Minibinder variants against Enhancer of rudimentary homolog

Target, Enhancer of rudimentary homolog: MAQRHTIILIQPTTNRATRTFMDYESVPAAMDGICGQFEKRLKEANPNLRNITYDVSDLYKYIEALTDLSALVFDPAILAYAPFDRSWIKQQAFQRLKRLAKN

Starting minibinder, 93 residues: SKEEEVRQLVELLLILAEQFPLRPKEGYKMWIKIFNFIADWLINDLEAPPELEKEIKKEAKKLEKYEELTPEEIAAIMKKIAELLEEQRKANQ

Backbone model:
């Protein structure tokens, strides 16, 4: 089954020097990457906590606070990237977390 | 590295410009927004001279009226911007 190569373009703060991109082999991997960045930030903000827990509303607040966030997802049916916005990314990240929580 | 990151971003811009006519019209606004985000990033990271930055922004402003342009006209504007940034990248080496 063909993987949909995914590029995440992000500017975390209003400082344009914080812009970066990350690429992943699949959409689920990209969502794990975004959630991992959020979890890293939580750990840095709460260094004395052994275990960090959060709900989807916390993730959404993180995503909404990013100055810019977008995705390019390769579509093998047209051999081209398709563009996606923050709203789509929030939905994908929620679906990913929902599936991981049921395990 | 920074140099490799910039090279990859220029390559991505060229790919986006080439792929634009393949896109359904419903995605044009988001595609152009992402293109402009990367172009602005490159203007800053390549330390584009003021003359080049002005030329690129003049071309990018044409894209605000994308609904009045053909897919080919939009792709040509994107290609021009990407090629100007590639020329600057090579000049910086």
């Amino acid at each position: 089954m063909a993987q949909r190569h995914t590029i995440i373009l992000i500017q975390p703060t209003t400082n344009r020097a914080t812009r970066t991109f990350m690429d992943y082999e699949s959409v689920p991997a990209a969502m794990d990457g975004i959630c991992g960045q959020f979890e890293k930030r939580l750990k840095e903000a709460n260094p004395n906590l052994r275990n960090i827990t959060y709900d989807v509303s916390d993730l959404y607040k993180y995503i909404e606070a990013l100055t810019d966030l977008s995705a390019l997802v390769f579509d093998p049916a047209i051999l081209a990237y398709a563009p996606f916005d923050r709203s789509w990314i929030k939905q994908q990240a929620f679906q990913r977390l929902k599936r991981l929580a049921k395990n | 590295s920074k140099e490799e990151e910039v090279r990859q971003l220029v390559e991505l811009l060229l790919i986006l410009a080439e792929q634009f006519p393949l896109r359904p019209k419903e995605g044009y606004k988001m595609w152009i927004k992402i293109f402009n985000f990367i172009a602005d990033w490159l203007i800053n990271d390549l330390e584009a001279p003021p003359e080049l930055e002005k030329e690129i922004k003049k071309e990018a402003k044409k894209l605000e009226k994308y609904e009045e342009l053909t897919p080919e006209e939009i792709a040509a504007i994107m290609k021009k911007i990407a090629e100007l940034l590639e020329e600057q990248r090579k000049a910086n080496q």

The site lies mainly on the target's strands. The binder's first helix covers target Phe21, Ile7, Leu72 and Tyr81. Its second helix runs from target Pro83 across Leu9 to a pair of positive charges, Arg16 and Arg19. All structures and effects on binding described here are computed, not measured. Each round is compared with the working design, the best variant up to that point.

Round 1. Under the replacement of binder Leu16 to Tyr, predicted affinity moves sharply downward. The leucine rests against target Leu72, while the variant cannot be placed reliably on the target. A larger ring with a polar hydroxyl probably fits poorly at this nonpolar contact.

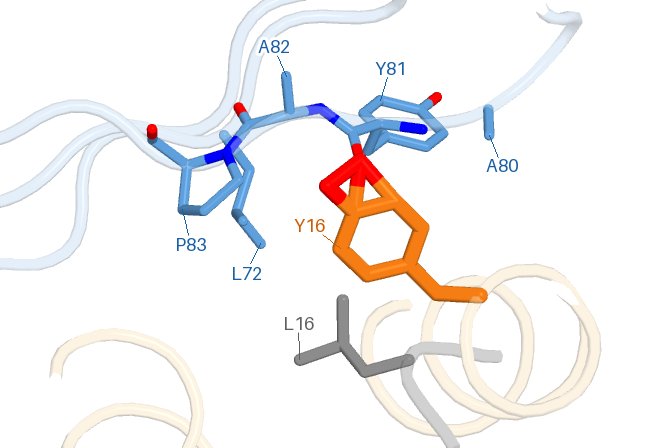
Binder Leu16 to Tyr, with the old side chain in gray, the new one in orange, and target residues including Leu72, Tyr81 and Pro83 in blue. In every panel, a dashed line is a polar contact in that particular model; the text follows the consensus of the predictions, so the two can differ.

Round 2. Assuming the binder acquires Gln19 to Phe, the complex is expected to be far less stable. The glutamine lies against target Ala80 and hydrogen-bonds to the backbone of Tyr81. A phenylalanine side chain cannot make that bond and adds bulk, which may be why no convincing complex emerges.

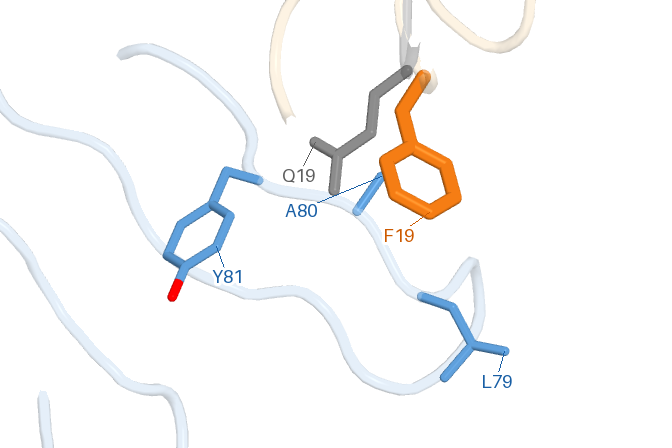
Binder Gln19 to Phe beside target Leu79, Ala80 and Tyr81.

Round 3. With Trp41 to Asp and Asn44 to Asp in place, the binder is predicted to fall far short of the working design. Binder Trp41 spreads over target Arg19, Thr20 and Phe21, whereas Asn44 only grazes target Arg16 and Arg19. The variant has no well-defined binding position. Losing the broad ring is a plausible cause, but this round does not separate the two replacements.

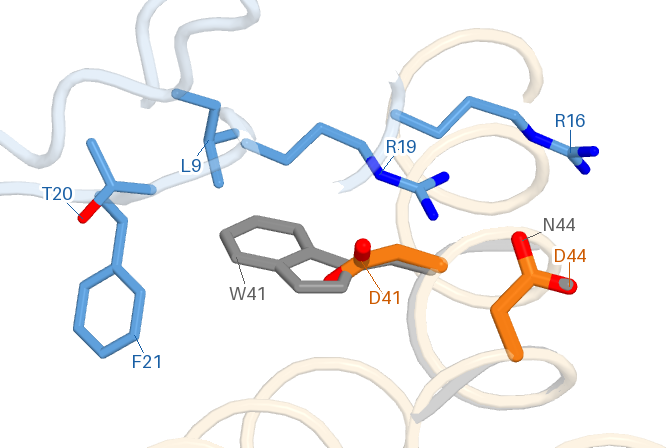
Binder Trp41 to Asp and Asn44 to Asp, overlaid on the earlier pose, near target Arg16, Arg19, Thr20 and Phe21.

Round 4. Predicted affinity for the binder's Leu22 to Arg variant goes down steeply. The leucine only brushes target Ile78 and Ala80, yet with arginine the binder's placement becomes uncertain. Such light contacts do not explain so large a loss.

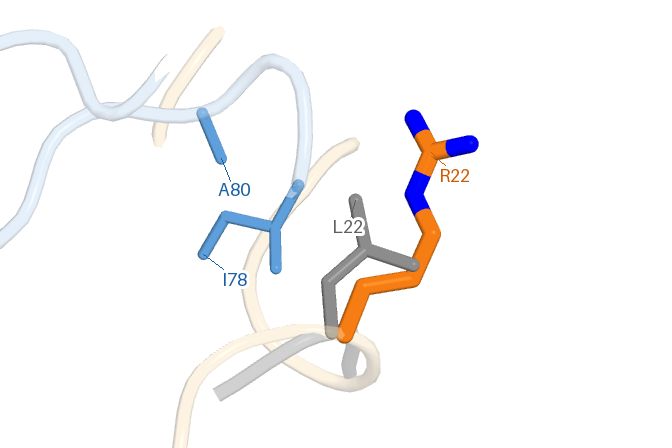
Binder Leu22 to Arg, overlaid on the earlier pose, near target Ile78 and Ala80.

Round 5. The Phe37 to Ile variant is modelled as a much weaker binder than the working design. Binder Phe37 reaches target Leu9, Gln11, Arg19 and Asp68, and no dependable arrangement is found with isoleucine. A shorter, branched side chain presumably cannot span the same surface, although it too is hydrophobic.

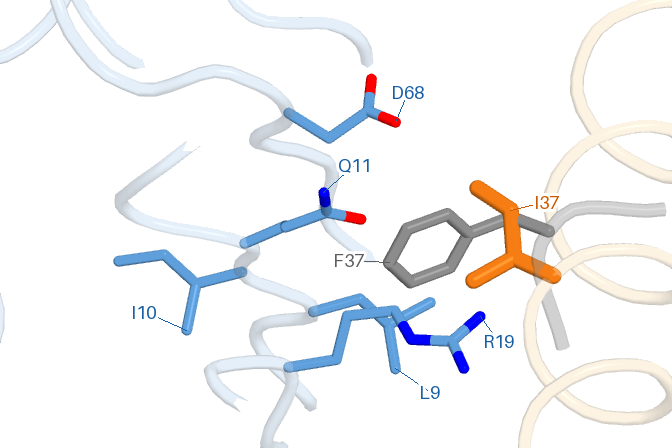
Binder Phe37 to Ile among target Leu9, Gln11, Arg19 and Asp68.

Round 6. The variant with Arg23 to Leu and Asn44 to Asp seems, by computation, to bind far more strongly than the working design, which until now is the starting sequence. In the binder's loop, Arg23 touches target Ala82, while Leu23 settles against target Pro83. Binder Asp44 turns a glancing contact into salt bridges with target Arg16 and Arg19, which binder Asp40 gives up. Either the less polar loop or the relocated charge pairing could contribute. Both replacements enter the working design.

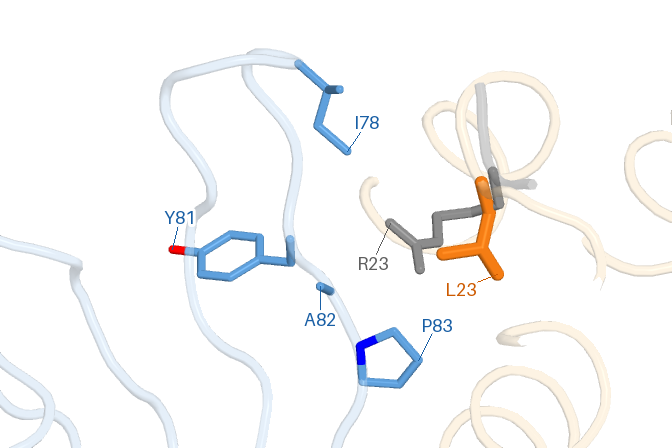
Binder Arg23 to Leu beside target Tyr81, Ala82 and Pro83.

Round 7. Under Leu12 to Met, the binder's computed affinity hardly moves. Methionine keeps the contact with target Ile7 and trades target Leu72 for Phe21, while binder Leu22 leaves target Ala80. One nonpolar arrangement appears about as good as the other, and Leu12 stays.

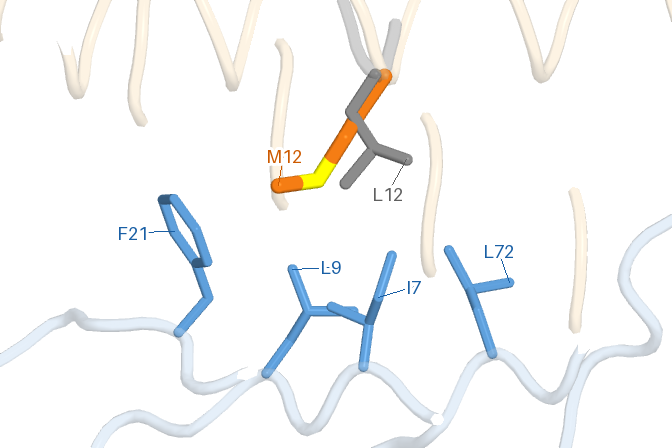
Binder Leu12 to Met among target Ile7, Phe21 and Leu72.

Round 8. If the binder acquires Glu5 to Leu, the complex is predicted to be much less stable. Both side chains lie against target Phe21, and the only contact lost is between binder Leu22 and target Ala80. That contact also disappears in round 7 without penalty, so the drop remains unexplained. Glu5 is kept.

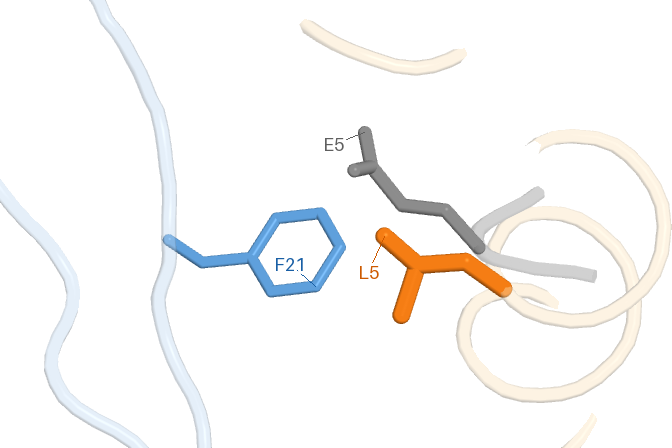
Binder Glu5 to Leu beside target Phe21, with the old binder overlaid on the new pose.

Round 9. With Leu12 to Asn and Trp41 to Glu in place, the modelled binder underperforms the working design by a wide margin. Binder Leu12 covers target Ile7 and Leu72, and binder Trp41 covers target Arg19, Thr20 and Phe21. The variant finds no clear seat on the target. Polar side chains probably strip hydrophobic packing from both helices, though the share of each is unknown.

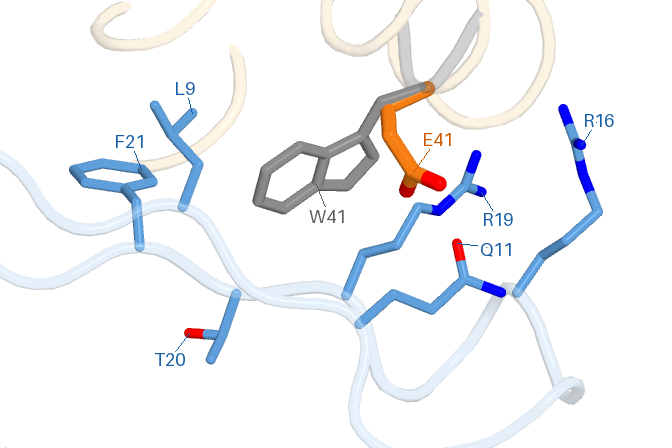
Binder Trp41 to Glu, overlaid on the earlier pose, near target Arg19, Thr20 and Phe21.

Round 10. Predicted affinity for the binder carrying Gln8 to Ile and Asp44 to Arg goes far down. Gln8 rests on target Phe21, and Asp44 pairs with target Arg16 and Arg19. The new complex is too uncertain for its contacts to be read. A branched side chain at position 8, charge repulsion at 44, or both could be responsible.

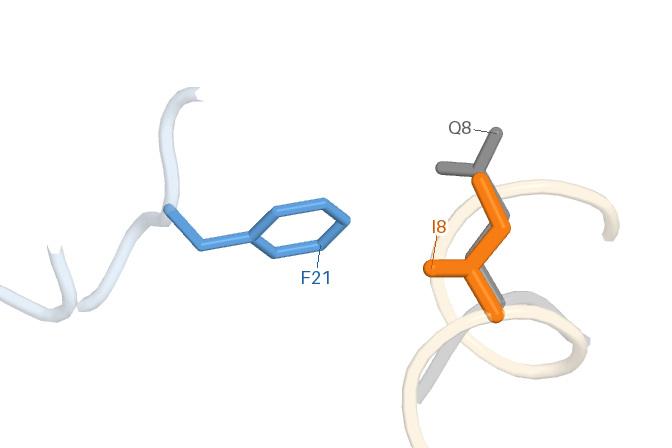
Binder Gln8 to Ile, overlaid on the earlier pose, beside target Phe21.

Round 11. The Trp41 to Gln variant is predicted to be a far weaker binder than the working design. Of the target residues under the tryptophan, Arg19, Thr20 and Phe21, glutamine skims only Arg19. Binder Gln8, Leu22 and Leu23 lose their packing too. New contacts, including a salt bridge from binder Lys33 to target Asp68, do not compensate. This single replacement supports the inference from rounds 3 and 9 that the large ring anchors the second helix.

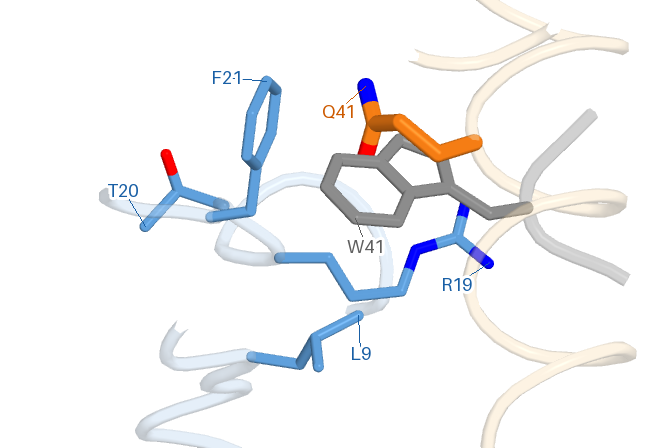
Binder Trp41 to Gln near target Leu9, Arg19, Thr20 and Phe21.

Round 12. It seems from the prediction that the Trp31 to Met variant binds more strongly than the working design. Binder Trp31 touches target Leu72, Tyr81, Ala82 and Pro83. Methionine keeps only Leu72 and Pro83, while binder Gln19 gains packing against target Tyr81. The slimmer, flexible side chain may let its neighbors fit more closely. Met31 joins the working design.

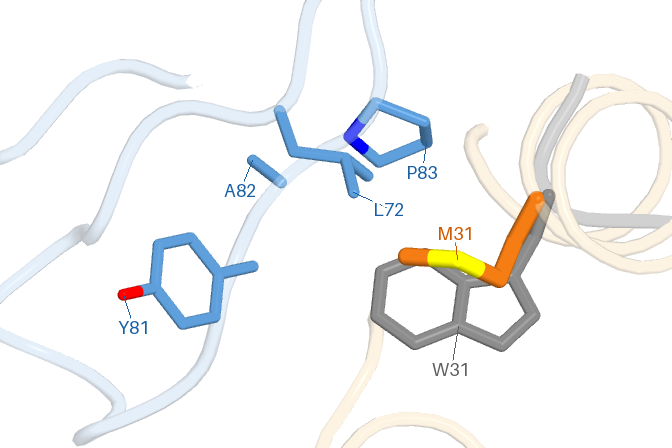
Binder Trp31 to Met among target Leu72, Tyr81, Ala82 and Pro83.

Round 13. Under Leu22 to Arg and Met30 to Gln, the binder's predicted affinity holds roughly level. Arg22 exchanges leucine's contact with target Ala80 for hydrogen bonds to the backbone of target Ile78 and Leu79. Gln30 retains methionine's contacts with target Pro83, Phe84 and Asp85 and adds a hydrogen bond to the Phe84 backbone. The new bonds may only repay the cost of taking polar groups out of water. The contrast with round 4 suggests that the effect of Arg22 depends on the surrounding sequence. Neither replacement is kept.

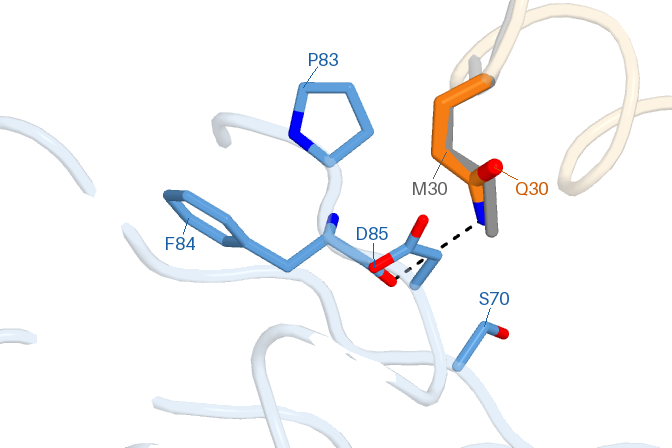
Binder Met30 to Gln beside target Pro83, Phe84 and Asp85.

Round 14. Assuming the binder acquires Asp44 to Arg alone, the complex is expected to be about as stable as before. Position 44 loses its salt bridges and puts a positive charge near target Arg16, but binder Asp40 resumes pairing with target Arg16 and Arg19. The two aspartates, a helical turn apart, seem able to cover for each other. This points toward Gln8 to Ile as the trouble in round 10, although that variant still has Trp31. Asp44 stays.

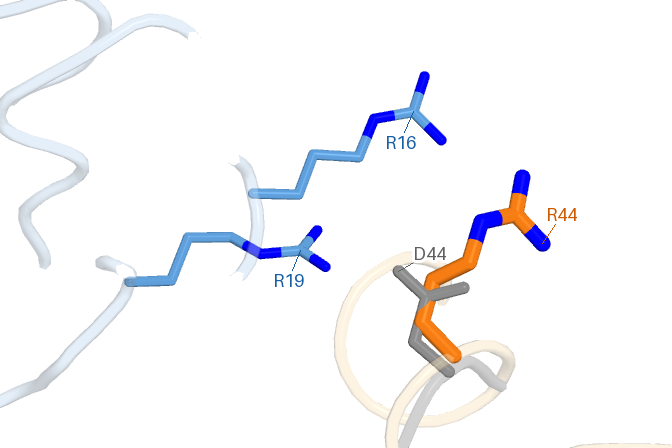
Binder Asp44 to Arg near target Arg16 and Arg19.

Round 15. With Leu23 to Ala in place, the binder appears to match the working design in predicted affinity. The contact with target Pro83 goes, and alanine makes no lasting contact of its own. Read with round 14, this suggests that the gain in round 6 may owe more to removing binder Arg23 than to either new contact, though no variant tests that alone. Leu23 is retained.

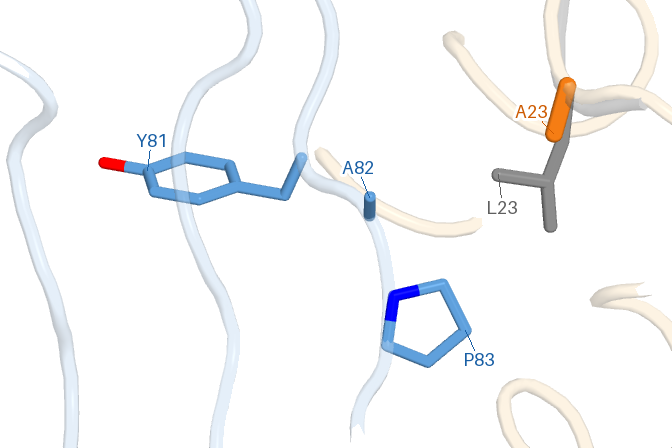
Binder Leu23 to Ala beside target Tyr81, Ala82 and Pro83.

Round 16. Predicted affinity for the binder's Leu22 to Ser variant stays about the same. Leucine sits against target Ala80, while serine only brushes Ile78 and Ala80. Packing against target Tyr81 shifts from binder Gln19 to Leu16. The hydrophobic contact at position 22 appears to contribute little, and the working design is unchanged.

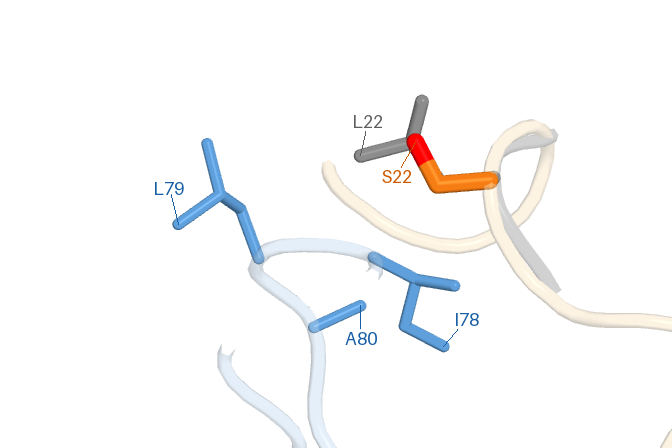
Binder Leu22 to Ser near target Ile78, Leu79 and Ala80.

The best design overall comes from round 12 and carries Arg23 to Leu, Trp31 to Met and Asn44 to Asp. It is predicted to bind far better than the start, and its interface is modelled with confidence.

Final sequence: SKEEEVRQLVELLLILAEQFPLLPKEGYKMMIKIFNFIADWLIDDLEAPPELEKEIKKEAKKLEKYEELTPEEIAAIMKKIAELLEEQRKANQ

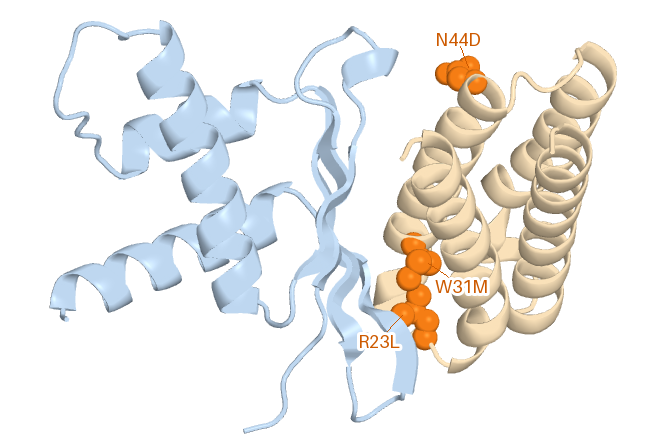
The whole final complex, with the target in pale blue, the binder in pale orange, and the side chains that differ from the start as orange spheres.

Against this target, the predictions favor large aromatic side chains on the binder's second helix: Phe37 over target Leu9 and Gln11, and Trp41 over target Arg19, Thr20 and Phe21. Around target Leu72 they favor medium-sized nonpolar binder residues, with Leu or Met at 12, Leu at 16, and Met in preference to Trp at 31. They also favor binder Gln19 for its hydrogen bond to the target backbone, and an aspartate at 40 or 44 facing target Arg16 and Arg19. Binder Leu9, Ile15, Ile34 and Ile38 complete the nonpolar face but are untested, while positions 22 and 23 tolerate small side chains.

The predictions argue against shrinking binder residues 37 or 41, putting rings at 16 or 19, or making Glu5, and probably Gln8, hydrophobic. Arginine is probably best avoided at binder position 23, and at 22 it is tolerated only alongside other replacements.